# Mutating a minibinder against BioD

The target is ATP-dependent dethiobiotin synthetase BioD from Nonlabens.

Target sequence: MNSYFITGIGTDVGKTVAAAIVTKALNADYWKPIQSGLTETDRGTLHELLPDFKGTFHPEAYRLKTPMSPHKAAEIDGVEIKLDQIKRPETSKNIVVEGAGGLMVPINKEHTITDLILPTDKIILVSSGYLGSINHTLLSIAYLKSRGLKCAGIIYNHVDLDGTIEIIEQMSGIPTIGHMEKHDQITPRLVADYAVQFQQNLEAL

Starting binder sequence: SLTLEEEFDMLDEMSMMIDDMFDRLNANAAARPDGEASPEDQQLKETARAMRRWVQAQMAETQARMAQ

Predicted structure:
């Protein structure tokens, strides 16, 4: 039984789709510790993308009504997010834990998403293609090192620029798990196909 | 592509990472018997300095475009 922490270089880089792929590939449970905005939740997206799911979608530790970053949403909702109340679900299966936004996203006045990561987590970083994304990816890896943590692997989402993945591998030494192409729509079949493609690399982490 | 505000928010998050890196690496060095950063931590500090210069330049450029 292994735990996998899905984080991203920033907001909207494809963490939830990546989490679905990893959950499928590893026959894992899923947990989003802090959900902001309840109209469309990431757990709900997992249900839609994994219709044959056999594991557990664990209840969130915090469900915030306001669809903003965790600290801001909690402030507006009148909720105090306490790190010691965010406890990992007990399970005998692999578990995929999905973060919110990037590593420095605050959850309260003292803590960020990074503080949710356990030393035993296999950290998966989701990167996407935009101006500055190479620097942001390399910085995220260096930041984890400065925290005594290690990025186990990177999933790339729509990274079209030639040589980007190669230079990140060469400079960071962090293996590539896989690359998701740009798609008009993400379907359960597409997630299952990526799960097959990424499986060997995920198992080697 | 990112809007100008989204770009600035990304750069601000990178700036916060860099500041936290320096705080932690300086604390690591202060906790060592000789008070000096390890070779590995010194390399991380050099990386952080280079990235800070890049981030600061990009933030200035983005702020100038937002003022237009």
């Amino acid at each position: 039984m292994n735990s996998y922490f899905i984080t991203g270089i920033g907001t909207d880089v494809g963490k939830t789709v990546a989490a679905a792929i990893v959950t499928k590939a590893l026959n894992a449970d899923y947990w989003k510790p802090i959900q902001s905005g309840l109209t469309e939740t990431d757990r709900g997206t997992l249900h839609e993308l994994l219709p044959d799911f056999k594991g557990t979608f664990h209840p969130e530790a915090y469900r915030l009504k306001t669809p903003m970053s965790p600290h801001k949403a909690a402030e507006i909702d009148g909720v105090e997010i306490k790190l010691d109340q965010i406890k990992r679900p007990e399970t005998s299966k692999n578990i995929v834990v999905e973060g919110a936004g990037g590593l420095m996203v605050p959850i309260n006045k003292e803590h960020t998403i990074t503080d949710l990561i356990l030393p035993t987590d296999k950290i998966i970083l989701v990167s996407s293609g935009y101006l500055g994304s190479i620097n942001h990816t390399l910085l995220s890896i260096a930041y984890l090192k400065s925290r005594g943590l290690k990025c186990a692997g990177i999933i790339y989402n729509h990274v079209d620029l030639d040589g980007t993945i190669e230079i990140i591998e060469q400079m960071s030494g962090i293996p590539t798990i896989g690359h998701m192409e740009k798609h008009d729509q993400i379907t359960p079949r597409l997630v299952a196909d990526y799960a097959v493609q990424f499986q060997q690399n995920l198992e080697a982490l | 592509s990112l809007t100008l505000e989204e770009e600035f928010d990304m750069l601000d998050e990178m700036s916060m990472m860099i500041d936290d890196m320096f705080d932690r690496l300086n604390a690591n060095a202060a906790a060592r018997p000789d008070g000096e950063a390890s070779p590995e931590d010194q390399q991380l500090k050099e990386t952080a300095r280079a990235m800070r210069r890049w981030v600061q330049a990009q933030m200035a450029e983005t702020q100038a475009r937002m003022a237009q």

All structures here are computed rather than measured, as is every verdict on whether a mutation strengthens binding, weakens it or leaves it alone.

## E46A

Binder residue E46, in helix 2, makes no steady contact with the target. What happens when it becomes alanine?

The variant scores far above the starting design and becomes the running best. A46 has no steady contact either, although the binder's M51 now packs against target N135. The contacts do not readily explain so large a gain; alanine's preference for helices may contribute.

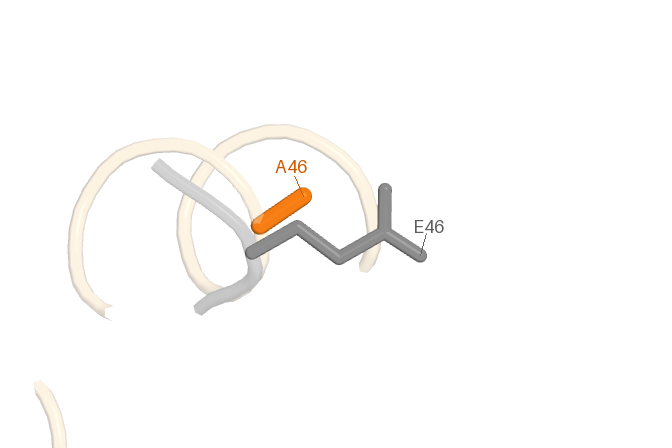
E46A, with the old side chain in gray and the new in orange; target residues, blue in other close-ups, are too distant to be drawn. In every panel, a dashed line is a polar contact in that particular model; the text goes by what most predictions agree on, which may be fewer bonds.

## I18M

In binder helix 1, I18 rests against target L139. How does a longer, more flexible methionine fare?

It ranks far worse, so isoleucine stays. M18 still meets L139, and binder L25 picks up a contact with target S146, so lost contacts do not explain the drop. A compact, branched side chain may fit this spot better.

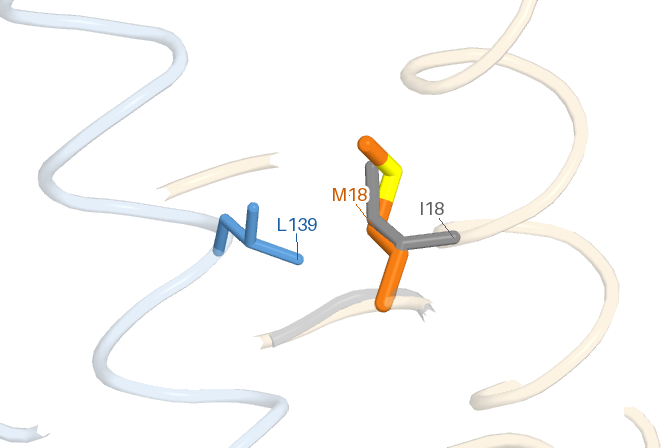
I18M beside target L139.

## E13R

The binder's E13, in helix 1, lies against M104 in a target loop. What does reversing its charge with arginine do?

This mutation is expected to hurt greatly and is dropped. The binder can no longer be placed reliably on the target, so there are no new contacts to interpret. Arginine's length or positive charge may suit this loop poorly.

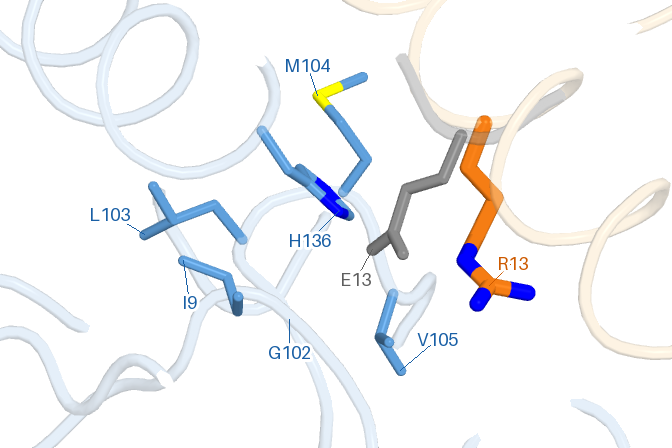
E13R overlaid on the earlier design's pose, near target I9, L103, M104 and H136.

## M10E

M10 in binder helix 1 packs against target Y130 and H136. How does glutamate compare?

The variant scores below the running best, which keeps M10. E10 only grazes target I9, G10, T11, Y130 and H136. A carboxylate favors water and probably covers the two aromatic residues less well than a nonpolar methionine.

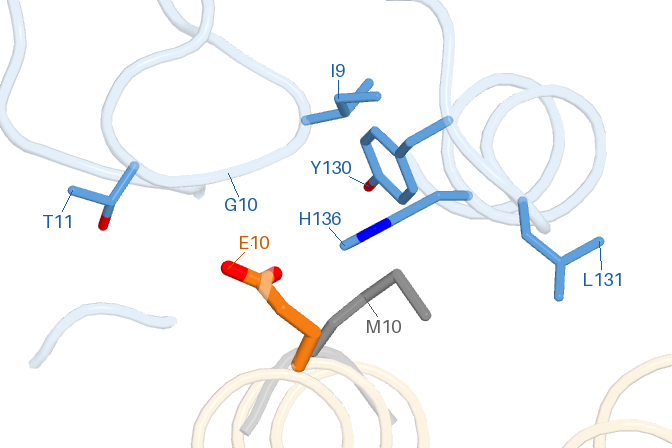
M10E among target I9, G10, T11, Y130 and H136.

## E13W/D20R

On binder helix 1, E13 touches target M104, while D20 packs against target Y143 and hydrogen-bonds to it. What if they become tryptophan and arginine?

The pair ranks far worse and is discarded. Its position on the target is uncertain. Bulk at 13 or loss of aspartate's hydrogen bond could be responsible, but this variant cannot separate the two.

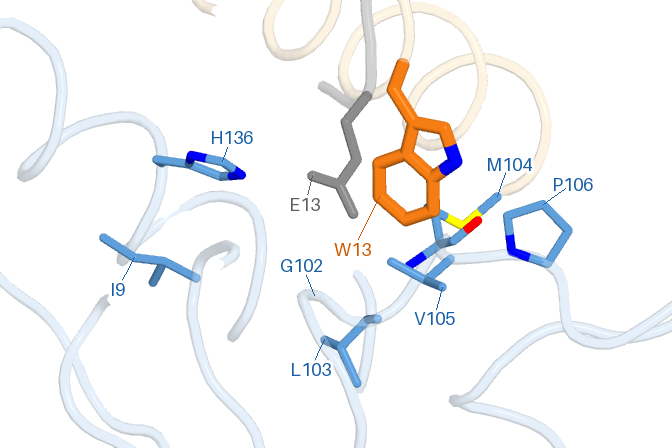
E13W overlaid on the earlier design's pose, near target I9, L103, M104 and P106.

## L2Y/M17V

Binder loop residue L2 contacts target Y130, and M17 in helix 1 nestles among target L103, M104, L139 and Y143. What comes of tyrosine at 2 with valine at 17?

Together they score far below the running best, and neither is kept. No dependable bound arrangement emerges. Valine may be too short to span methionine's hydrophobic patch, though the tyrosine could also matter.

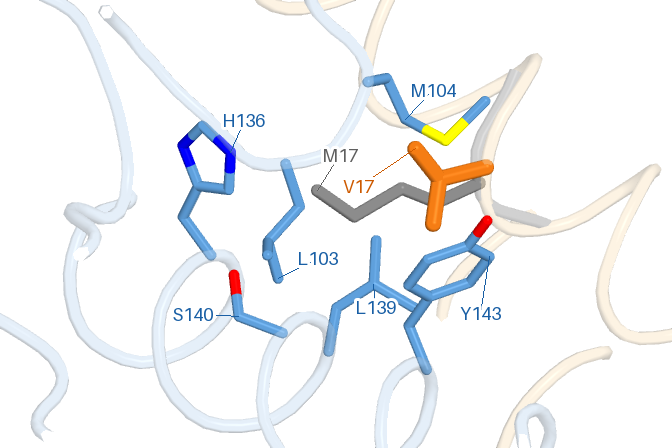
M17V overlaid on the earlier design's pose, with target L103, M104, L139 and Y143.

## R24Y

R24 in binder helix 1 leans on target R147, bringing two positive charges close together. How does an uncharged tyrosine do here?

It is expected to hurt badly, so R24 remains. The prediction leaves the binder's placement in doubt. Removing the like charge is evidently not sufficient, and the large, rigid ring may be hard to accommodate.

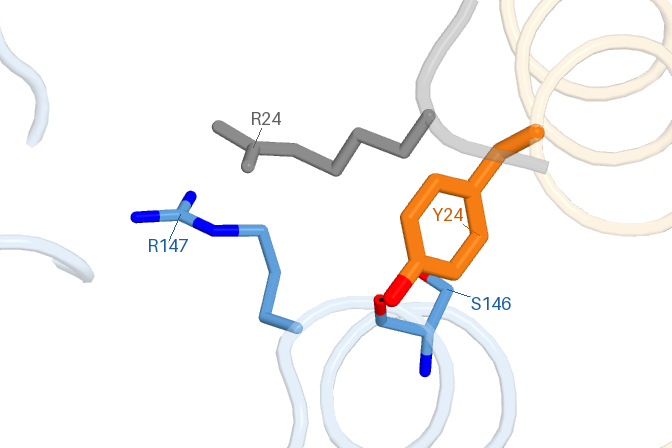
R24Y beside target S146 and R147.

## M17R

Binder M17 reaches from helix 1 to target L103, M104, L139 and Y143. What happens with arginine, which is also long and flexible?

The variant ranks far worse and is set aside. It has no trustworthy position on the target. Burying a charge among these largely nonpolar side chains is probably costly, whatever the reach.

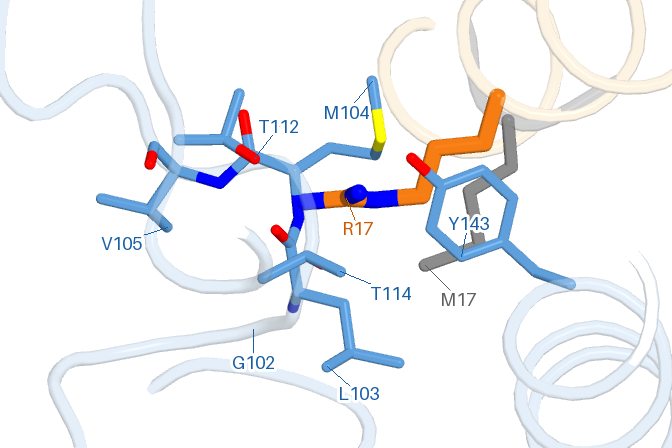
M17R overlaid on the earlier design's pose, near target L103, M104, V105 and Y143.

## M10R

What about arginine at M10, the binder's helix 1 contact with target Y130 and H136?

This ranks worse than the running best, and methionine stays. R10 hydrogen-bonds to the backbone of target T11 and to Y130, and still packs against Y130, but no longer against H136. With both charges disfavored here, nonpolar packing across the two aromatic residues seems worth more than added hydrogen bonds.

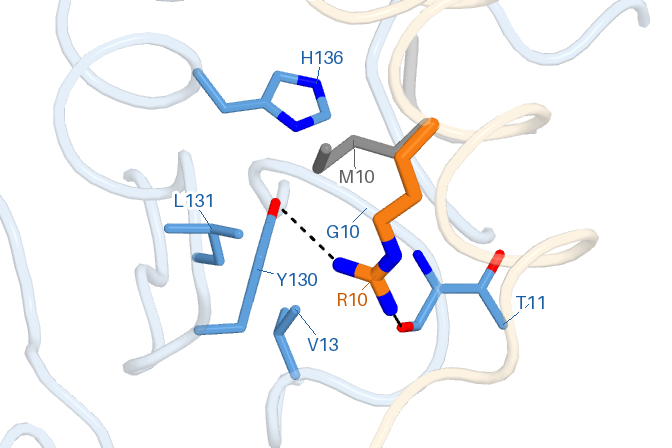
M10R with target T11, Y130 and H136.

## E13N

Binder E13, in helix 1, sits against target M104. How does the shorter, neutral asparagine compare?

It scores far below the running best and is not carried forward. N13 only brushes M104, and binder M10 loses its packing against target H136. Since arginine also fares poorly, the position may need glutamate's particular combination of length and charge.

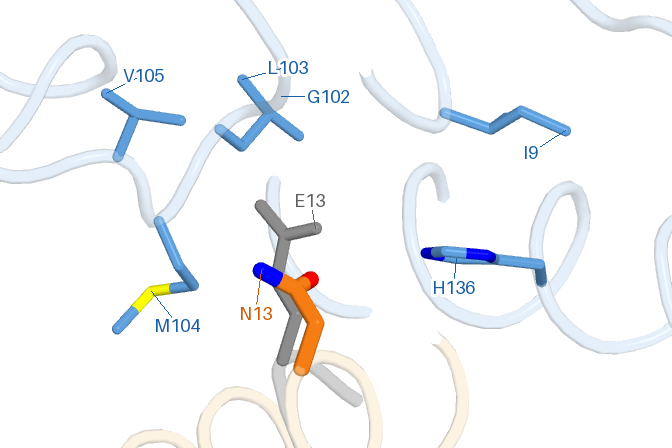
E13N near target I9, L103, M104 and H136.

## M21H

M21 in binder helix 1 lies across A142, Y143 and S146 on a target helix. How does histidine fare in its place?

The mutation is expected to hurt considerably, so methionine stays. The binder's placement is too uncertain to reveal new contacts. A rigid, polar ring may follow this surface less well than a flexible, nonpolar chain.

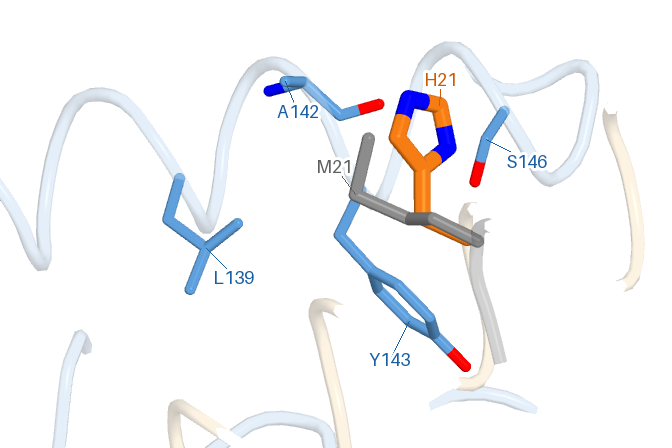
M21H overlaid on the earlier design's pose, with target L139, A142, Y143 and S146.

## T47F

T47 in binder helix 2 makes only glancing contact with target A142. What does phenylalanine do in its place?

The mutation is expected to help and joins E46A in the running best. F47 packs against target L138, L139 and A142. Elsewhere, binder E13 gains a hydrogen bond to the backbone of target L103, while binder M51 loses contact with L138. The ring probably covers a hydrophobic patch that threonine could hardly reach.

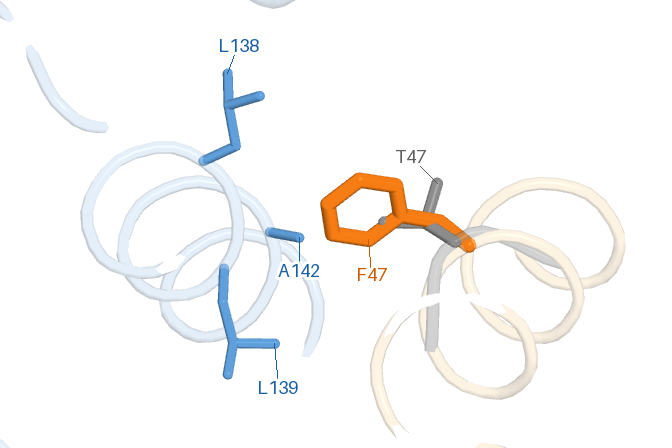
T47F with target L138, L139 and A142.

## E13F/D20E

In binder helix 1, E13 now hydrogen-bonds to the target's L103 backbone and touches M104, while D20 packs and hydrogen-bonds with target Y143. What follows from phenylalanine at 13 and glutamate at 20?

The variant ranks far worse, leaving the running best unchanged. How it would sit on the target is unclear. Phenylalanine's side chain cannot make the hydrogen bond, and glutamate's extra carbon may misalign the acid at 20, but neither effect is isolated.

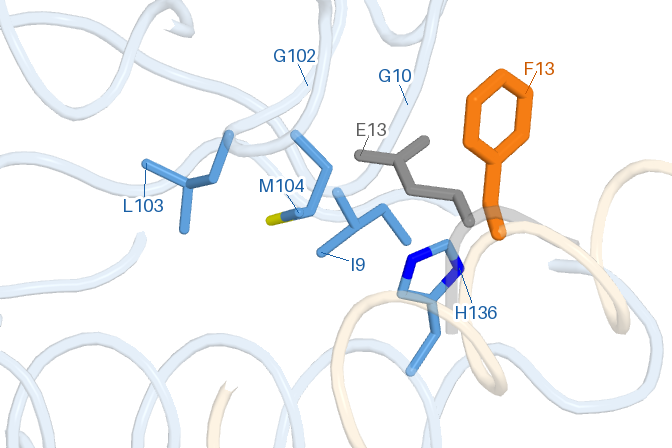
E13F near target I9, L103, M104 and H136.

## I18V/R24H

Along binder helix 1, I18 contacts target L139, and R24 lies against the like-charged target R147. How do the smaller valine and histidine fare together?

They score above the running best, and both are carried forward. V18 keeps the L139 contact, and H24 packs against R147. Binder D20 gains contact with target M104, although the E13 hydrogen bond disappears, binder M16 leaves M104, and binder M17 leaves target L103.

Mostly neutral and smaller than tyrosine, histidine may ease the repulsion without crowding, while valine preserves isoleucine's branching near the backbone. Neither mutation can be credited alone.

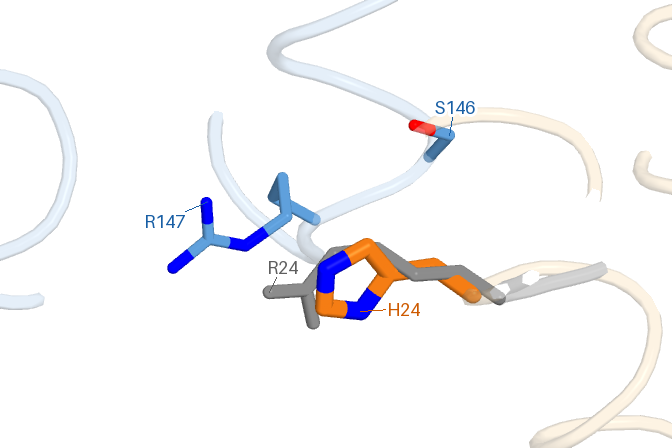
R24H beside target S146 and R147.

## L25Y

Binder L25, in helix 1, rests on target S146. What is the effect of tyrosine here?

It is expected to hurt severely, so leucine is retained. The modelled binder has no well-defined placement. As at position 24, a large ring may fit poorly against this part of the target helix.

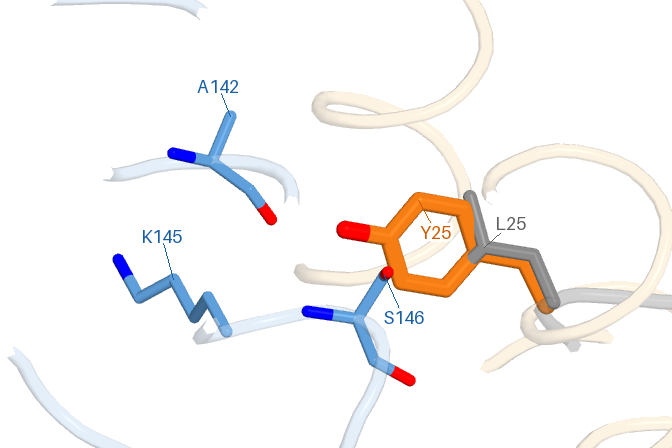
L25Y overlaid on the earlier design's pose, with target A142, K145 and S146.

## V18L/M21V

In binder helix 1, V18 touches target L139, and M21 spans target A142, Y143 and S146. What if the first grows to leucine and the second shrinks to valine?

The combination scores far below the running best and is dropped. L18 still meets L139, while V21 retains Y143 and S146 but loses A142. Binder H24 gains contact with S146, and binder F47 loses L139. Valine may leave a gap, or leucine may disturb the packing around L139; their effects cannot be separated.

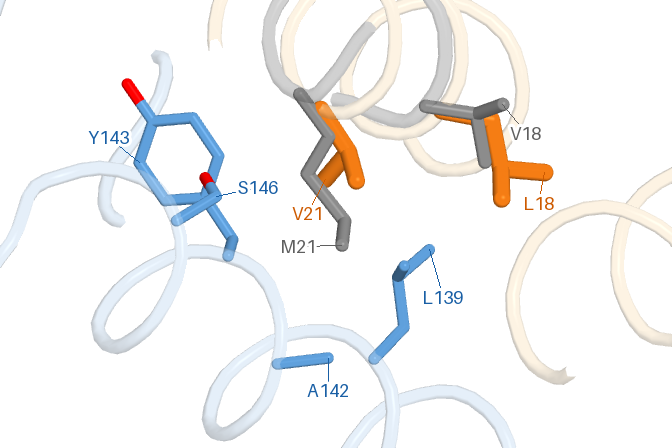
V18L/M21V with target L139, A142, Y143 and S146.

## The resulting design

The best design overall carries I18V/R24H/E46A/T47F. It ranks far better than the starting design, and its interface is predicted with confidence.

Final binder sequence: SLTLEEEFDMLDEMSMMVDDMFDHLNANAAARPDGEASPEDQQLKAFARAMRRWVQAQMAETQARMAQ

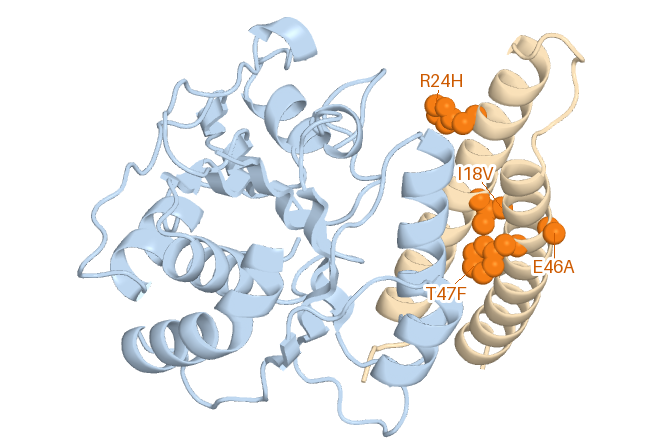
The whole final complex, with the target in pale blue, the binder in pale orange and the side chains that differ from the start as orange spheres.

## What this target wants from a binder

The predictions favor a largely nonpolar, two-helix face laid over the target helix around L139, A142 and Y143 and extending to the neighboring loops. On binder helix 1, flexible methionines carry much of the interface: M10 against target Y130 and H136, M14 against N135, H136 and L139, M17 against M104, L139 and Y143, and M21 against A142, Y143 and S146.

Around them, the favored binder residues are a compact, beta-branched side chain at 18, glutamate at 13, leucine at 25 and aspartate at 20, which hydrogen-bonds to target Y143. Histidine at 24, facing target R147, is favored at least in combination with V18.

On binder helix 2, the predictions prefer phenylalanine at 47, covering target L138, L139 and A142, and alanine at 46, despite its lack of steady contact. Binder L44, M51 and W54 complete this face, though, like M14, they are never varied.

The predictions argue against charges at binder positions 10 and 17, histidine at 21, a longer side chain at 18, tyrosine at 24 or 25, and every replacement tried for E13.